Researcher: The target is a CheW-like domain-containing protein: MSMMTAAAAAFESTDSQAIRIVTFLVEGRQFGVDVGLVREIKGWQATTPLPNTASYVLGVLNLRGTVITVFDFRQRLGLGPSPISRSSVILVLDLGRQPVGLLVDAVSDIVDIPRSDLRPPPEMLGVEEALHGIAVRGDKVIALPDLGMLVGGGVQTAELVPTQH

The starting nanobody, numbered sequentially, is: EVQLVESGGGLVKPGGSLRLSCAASGFTFRIYVMAWFRQAPGKEREFVSAIRPYGFTYYARSVKGRFTISRDNAKNSLYLQMNSLRAEDTAVYYCAAASENVRSFSPELFDYWGQGTLVTVSS

The predicted pose of the binder on its target:
Amino acid sequence: MSMMTAAAAAFESTDSQAIRIVTFLVEGRQFGVDVGLVREIKGWQATTPLPNTASYVLGVLNLRGTVITVFDFRQRLGLGPSPISRSSVILVLDLGRQPVGLLVDAVSDIVDIPRSDLRPPPEMLGVEEALHGIAVRGDKVIALPDLGMLVGGGVQTAELVPTQH
Amino acid sequence: EVQLVESGGGLVKPGGSLRLSCAASGFTFRIYVMAWFRQAPGKEREFVSAIRPYGFTYYARSVKGRFTISRDNAKNSLYLQMNSLRAEDTAVYYCAAASENVRSFSPELFDYWGQGTLVTVSS
Repeated sequence: MSMMTAAAAAFESTDSQAIRIVTFLVEGRQFGVDVGLVREIKGWQATTPLPNTASYVLGVLNLRGTVITVFDFRQRLGLGPSPISRSSVILVLDLGRQPVGLLVDAVSDIVDIPRSDLRPPPEMLGVEEALHGIAVRGDKVIALPDLGMLVGGGVQTAELVPTQH
Repeated sequence: EVQLVESGGGLVKPGGSLRLSCAASGFTFRIYVMAWFRQAPGKEREFVSAIRPYGFTYYARSVKGRFTISRDNAKNSLYLQMNSLRAEDTAVYYCAAASENVRSFSPELFDYWGQGTLVTVSS
């Protein structure tokens, strides 16, 4: 088996289609992101605001010589500015050529999700268009957002997280 | 610069199998919807299969049950295992990538395309 074929075969033989995600919380709801996108997980740090940016753009940080833009995920979801607490976390994500920071309420866990526990996003709600899918763990649901769209795409998909009905 | 390079095409007898590969570079592979399209001579390019981030798979009705799409995010590679090949599967097969969470698999919704690899199914 080639190394590429062996990696695929190994995953097949041991529930190899599992994905590893970092789980995090916003307003008591669980979200996940592919661990391969996470450069680091750091505690809250104040940002330098930028003019003329969307309301969910908190500003920039200098991380060891690299300037990253930090996004307020709660605000991006239409839930207003994140309240800062000791549990507040910035997920530093490697999205394309620009690492970004995502402010969330807390990071919960790093988990392996078997493919059998993954579901496509519900089709009935417009807000769910910003999801790649969901993971079901017992009675809990972990949303898997399309973070590239949410931090990069904005305008024509504005209101992806509409206000309450 | 984005590159998608297909390989693995060739001549195969009906009922045979073939595995296509697509090596990707220049973008964050694991967040893209990846797909295979094909174009037979004289026909329009048509959807074959797609795989979204986190591994959700989709198949055209004509290939469901015979073809298996997969991706390896560590290797930035997309694959198509084609079994039980038929003469009507003869086409140039293209690897494609979309940066947004597309709701349909129309070619115009895909941002990046490979050059294609020819698959010929004949006795």

Modeller: All structures and outcomes here are computed predictions, not measurements, and real binding may differ.

Researcher: Is F56G/Y58D/A98L likely to strengthen binding?

Modeller: No, it probably weakens it greatly. Binder F56, in CDR2, rests against target L118, R119, P120 and G133, while binder Y58 and A98 make no lasting contact. The variant has no reliable placement. Losing the ring is a plausible cause, though the replacements aren't separated.

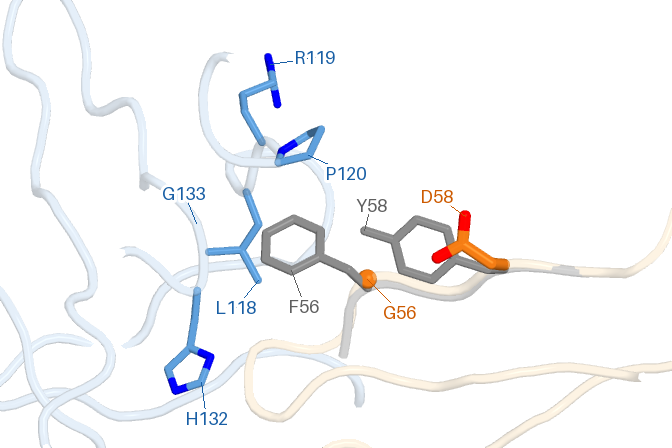
F56G/Y58D overlaid on the earlier pose, with old side chains gray, new ones orange, and target residues including L118, R119 and P120 blue. These views use one predicted model apiece and draw its polar contacts as dashes; the description keeps to bonds found in a majority of the models.

Researcher: Would P53H/Y54W/R103N hurt the binder's grip?

Modeller: Yes, predicted binding drops sharply. In CDR2, P53 touches target H132, and Y54 fits against target I19, D34, H132 and L144, hydrogen-bonding to D34's backbone. CDR3's R103 forms a salt bridge with target E129. No dependable pose remains, and any of these replacements could be responsible.

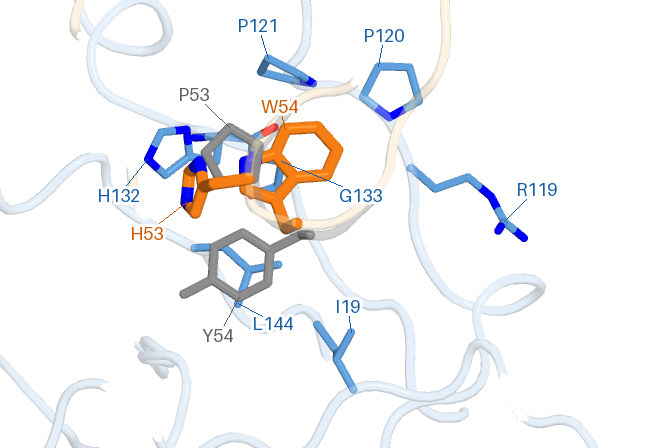
Y54W/P53H overlaid on the earlier pose, near target I19, H132 and L144.

Researcher: Would G26A/Y54K/F56R be expected to raise or lower binding?

Modeller: Lower it, most likely by a lot. Binder G26 has no stable contact, but the other replacements turn the contacting CDR2 rings into flexible, positive chains. These probably suit the largely nonpolar surface poorly, and the binder's position becomes uncertain.

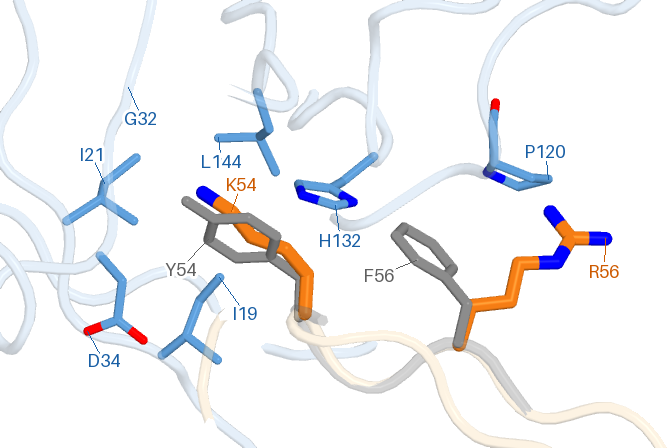
F56R/Y54K overlaid on the earlier pose, near target I19, D34 and P120.

Researcher: Can E100R out-bind the running best?

Modeller: Yes, it is predicted to, and it becomes the running best. Either side chain at this CDR3 position only grazes target D146 and M149, but the binder shifts and its N101 backbone gains a hydrogen bond to D146. Swapping negative for positive charge may ease the approach to that aspartate.

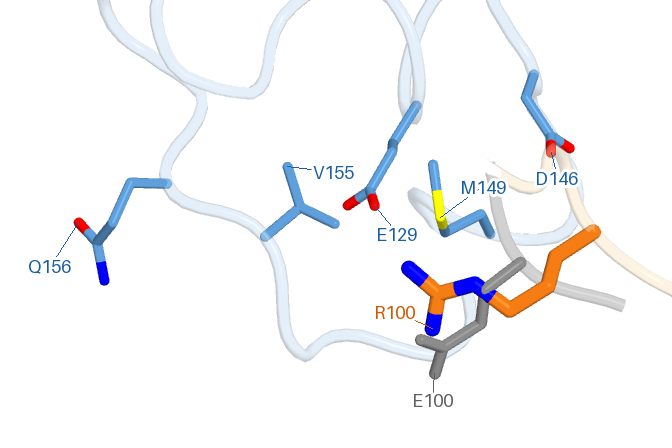
E100R beside target E129, D146 and M149.

Researcher: With R100 kept, is I31T/G55D/F56E/T57E likely to strengthen binding?

Modeller: No, it probably weakens it severely, leaving no credible pose. Beforehand, CDR1's I31 lies against target L37 and L95, binder G55's backbone hydrogen-bonds to target R115, and binder T57 has no consistent partner. Making both I31 and F56 polar may sacrifice hydrophobic packing, but blame can't be assigned individually.

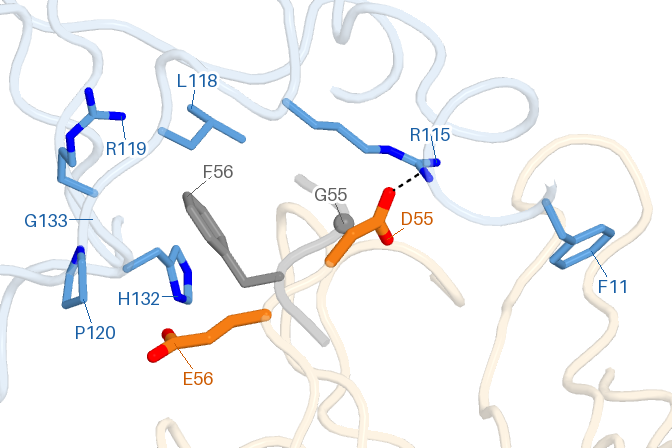
F56E/G55D near target R115, L118 and P120.

Researcher: Would F56R alone hurt the grip?

Modeller: Yes, a large loss is expected. The phenylalanine covers target L118, R119, P120, H132 and G133; with arginine, no clear placement emerges. It probably fits this patch less well and brings positive charge near target R119.

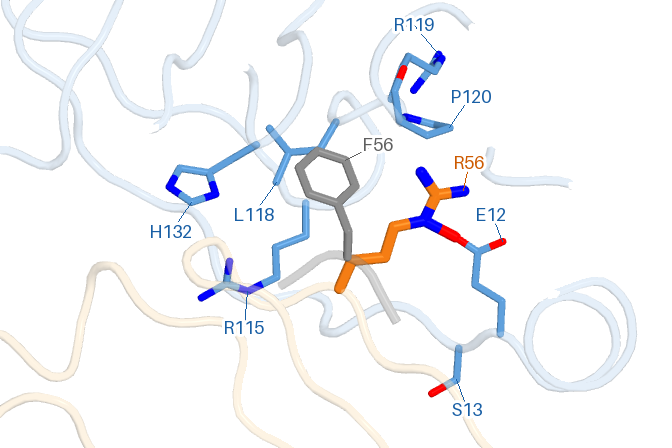
F56R near target L118, R119 and P120.

Researcher: Relative to the running best, would R52Y raise or lower binding?

Modeller: Lower it, most likely. R52, in CDR2, has no persistent target contact, yet the tyrosine variant lacks a trustworthy pose. The contacts don't explain this.

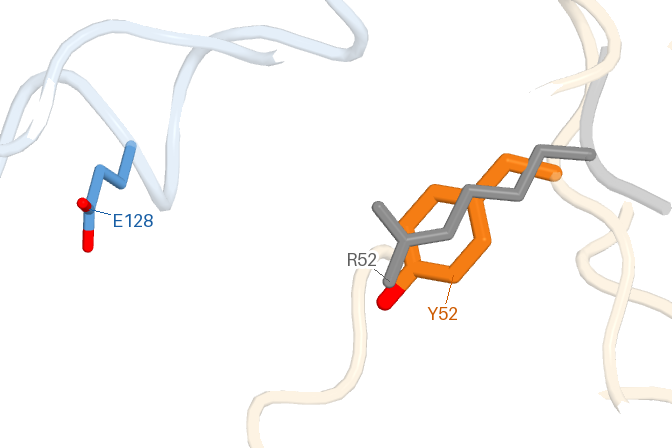
R52Y with target E128.

Researcher: Can F56D out-bind the running best?

Modeller: No, it is predicted to fall far short, with no settled pose replacing the ring's contacts. Since both charges fare badly at binder position 56, the patch around target P120 seems to need nonpolar bulk.

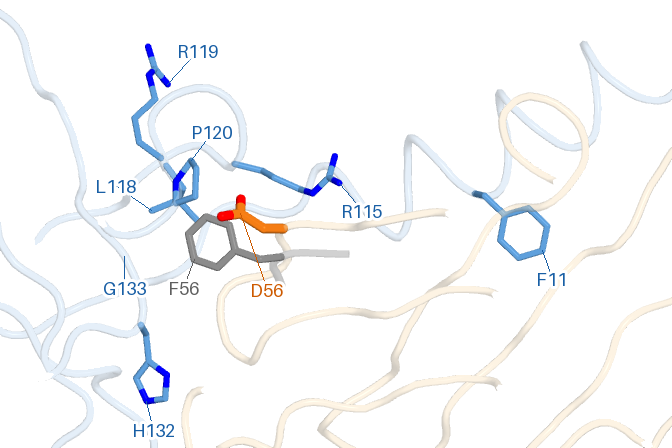
F56D near target R119, P120 and H132.

Researcher: Is R30Y likely to strengthen binding?

Modeller: No, it probably weakens it. CDR1's R30 lies along target D34, G36 and L37 and forms a salt bridge with D34. Tyrosine leaves the placement uncertain. It cannot pair charges, and its rigid ring may fit less well than a flexible chain.

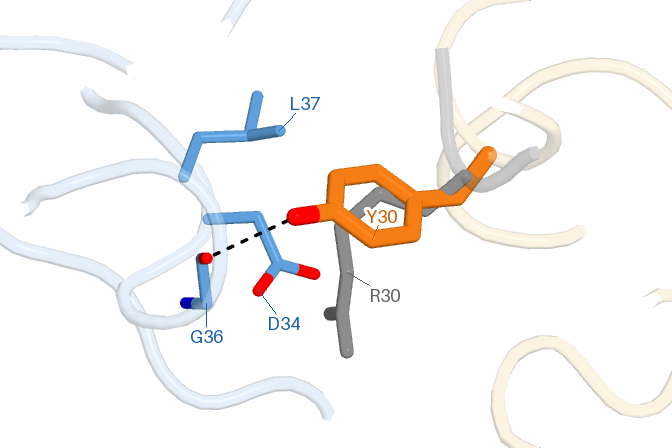
R30Y beside target D34, G36 and L37.

Researcher: Would F56K/Y58E/R100S/F105L hurt the grip?

Modeller: Yes, modelled binding is much weaker, without a reliable pose. Binder Y58 and F105 have no regular contacts, but the variant gives up both the F56 ring and the arginine near target D146. Judging by the single replacements at 56, lysine there could be enough.

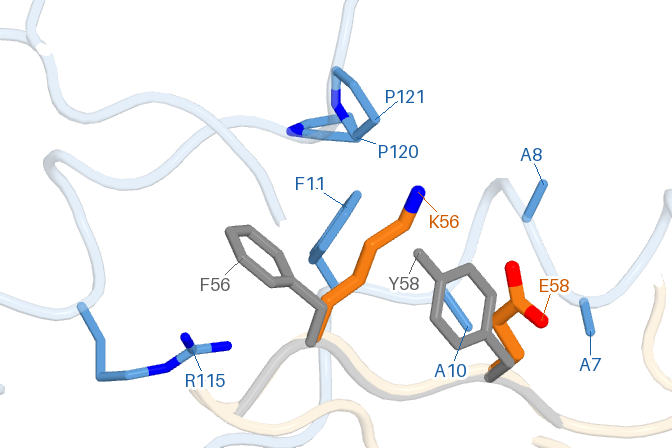
F56K/Y58E overlaid on the earlier pose, near target F11, R115 and P120.

Researcher: Should T28N/P53H/F56G raise or lower binding?

Modeller: Lower it steeply, most likely. In the running best, CDR1's T28 hydrogen-bonds to target G96's backbone, and binder P53 and F56 both touch target H132. The variant can't be placed with confidence. Removing the ring is again suspect, though the other replacements may contribute.

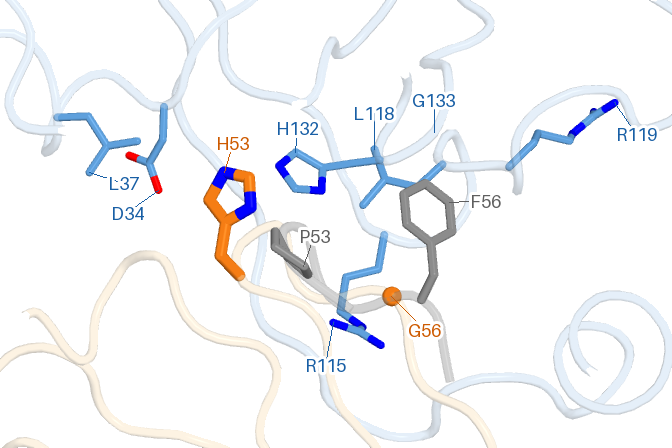
F56G/P53H near target L118, H132 and G133.

Researcher: Can G55V/Y58L/Y59W out-bind the running best?

Modeller: No, it is expected to fall far short, with no convincing pose. Of these CDR2 residues, only G55 consistently contacts the target, through its backbone bond to R115. Branched valine might distort that backbone, but its effect isn't isolated.

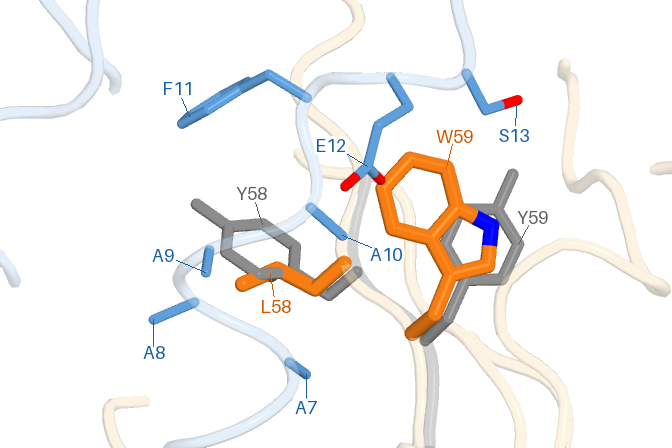
Y59W/Y58L overlaid on the earlier pose, near target A10, F11 and E12.

Researcher: Is V33T/S99L/V102Y likely to strengthen binding?

Modeller: Yes, likely, and all three carry forward. None of the old residues holds a contact. Now CDR3's L99 rests on target G148 and V151, and Y102 brushes target E129, while CDR1's T33 stays unengaged. As the pose shifts, binder R100 forms a salt bridge with target D146, and binder T28 and T68 meet target L95 and F11, respectively. Leucine's hydrophobic packing plausibly helps, but credit belongs to the set.

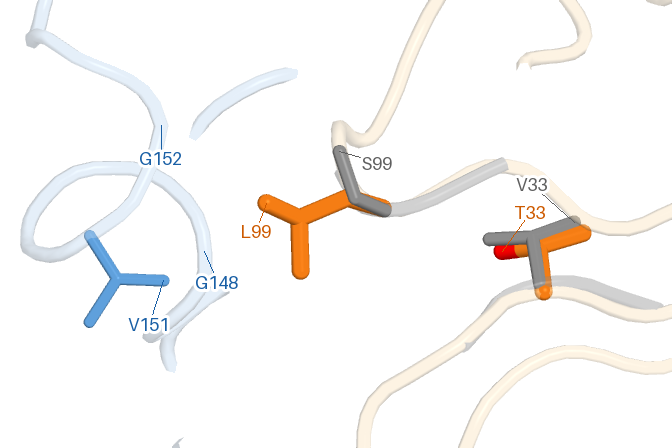
S99L/V33T near target G148, V151 and G152, with the old binder overlaid on the new pose.

Researcher: Would adding R30M/G55D/A98L/E108S hurt the grip?

Modeller: No, it is predicted to improve it, giving a new running best. Binder M30 gives up the salt bridge but still touches target D34 and L37, while binder D55 gains a salt bridge with target R115. CDR3 positions 98 and 108 remain without stable contacts.

The pose moves, adding hydrogen bonds from binder T28 to target L95's backbone and from binder N101 to target H132. N101 loses its bond to target E128's backbone, and binder T68 and Q81 leave target F11. No replacement is isolated, but G55D and A98L also appeared in losing designs, suggesting their companions caused those losses.

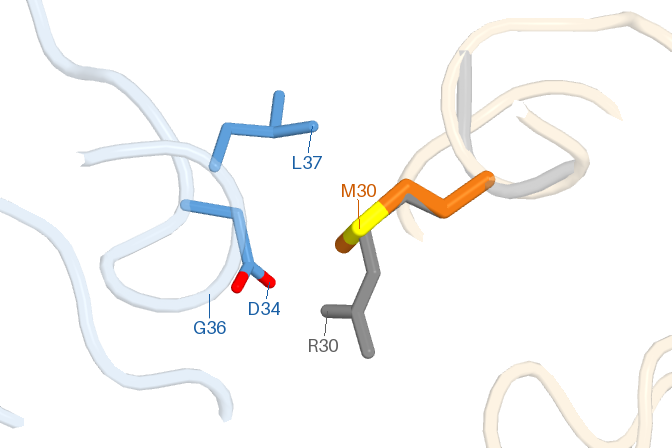
R30M beside target D34, G36 and L37.

Researcher: Would M30H/Y54I/D55W/L99H be expected to raise or lower binding?

Modeller: Lower it greatly, most likely, and no firm pose survives. Every replacement alters a contacting binder residue: M30 by target L37, Y54 by target I19 and D34, D55 by target R115, and L99 by target G148. Losing tyrosine's ring and hydroxyl, the salt bridge or the nonpolar packing could each matter.

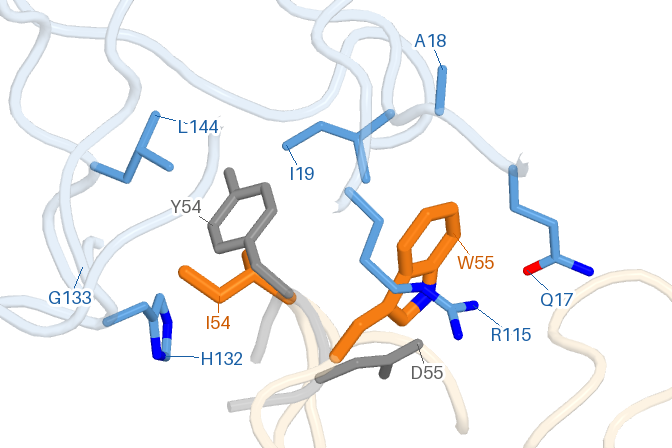
Y54I/D55W near target I19, R115 and L144.

Researcher: Which design is best overall?

Modeller: The one carrying R30M/V33T/G55D/A98L/S99L/E100R/V102Y/E108S, predicted to bind far better than the start, with a confidently modelled interface: EVQLVESGGGLVKPGGSLRLSCAASGFTFMIYTMAWFRQAPGKEREFVSAIRPYDFTYYARSVKGRFTISRDNAKNSLYLQMNSLRAEDTAVYYCAALLRNYRSFSPSLFDYWGQGTLVTVSS

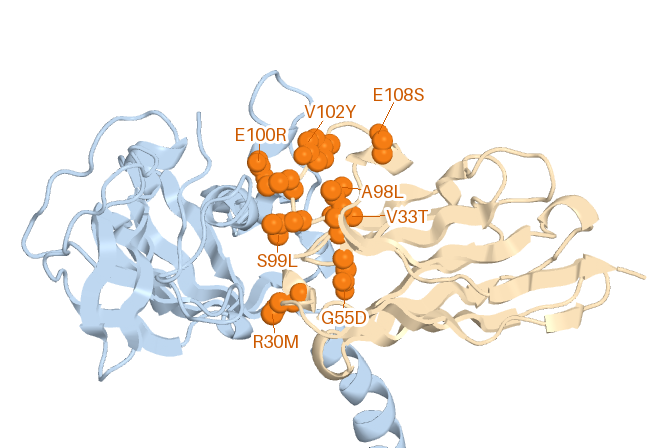
The final complex, with the target pale blue, the binder pale orange and side chains that differ from the start as orange spheres.

Researcher: What does this target want from a binder?

Modeller: The predictions favor an aromatic CDR2 core. The clearest case is F56, against target L118, R119, P120 and H132. Y54, against target I19, D34 and L144, also looks important, though it changes only alongside other replacements. Nonpolar binder residues surround them: M30 and I31 by target L37, P53 by target H132, and L99 by target G148.

The favored design also pairs charges, with binder D55, R100 and R103 meeting target R115, D146 and E128, respectively, although R100 also sits near the like-charged target R76. Small polar side chains at binder T28 and N101 supply hydrogen bonds.

The predictions argue against charge at binder position 56 and tyrosine at 30 or 52 and, less directly, against glycine at 56 or replacing Y54.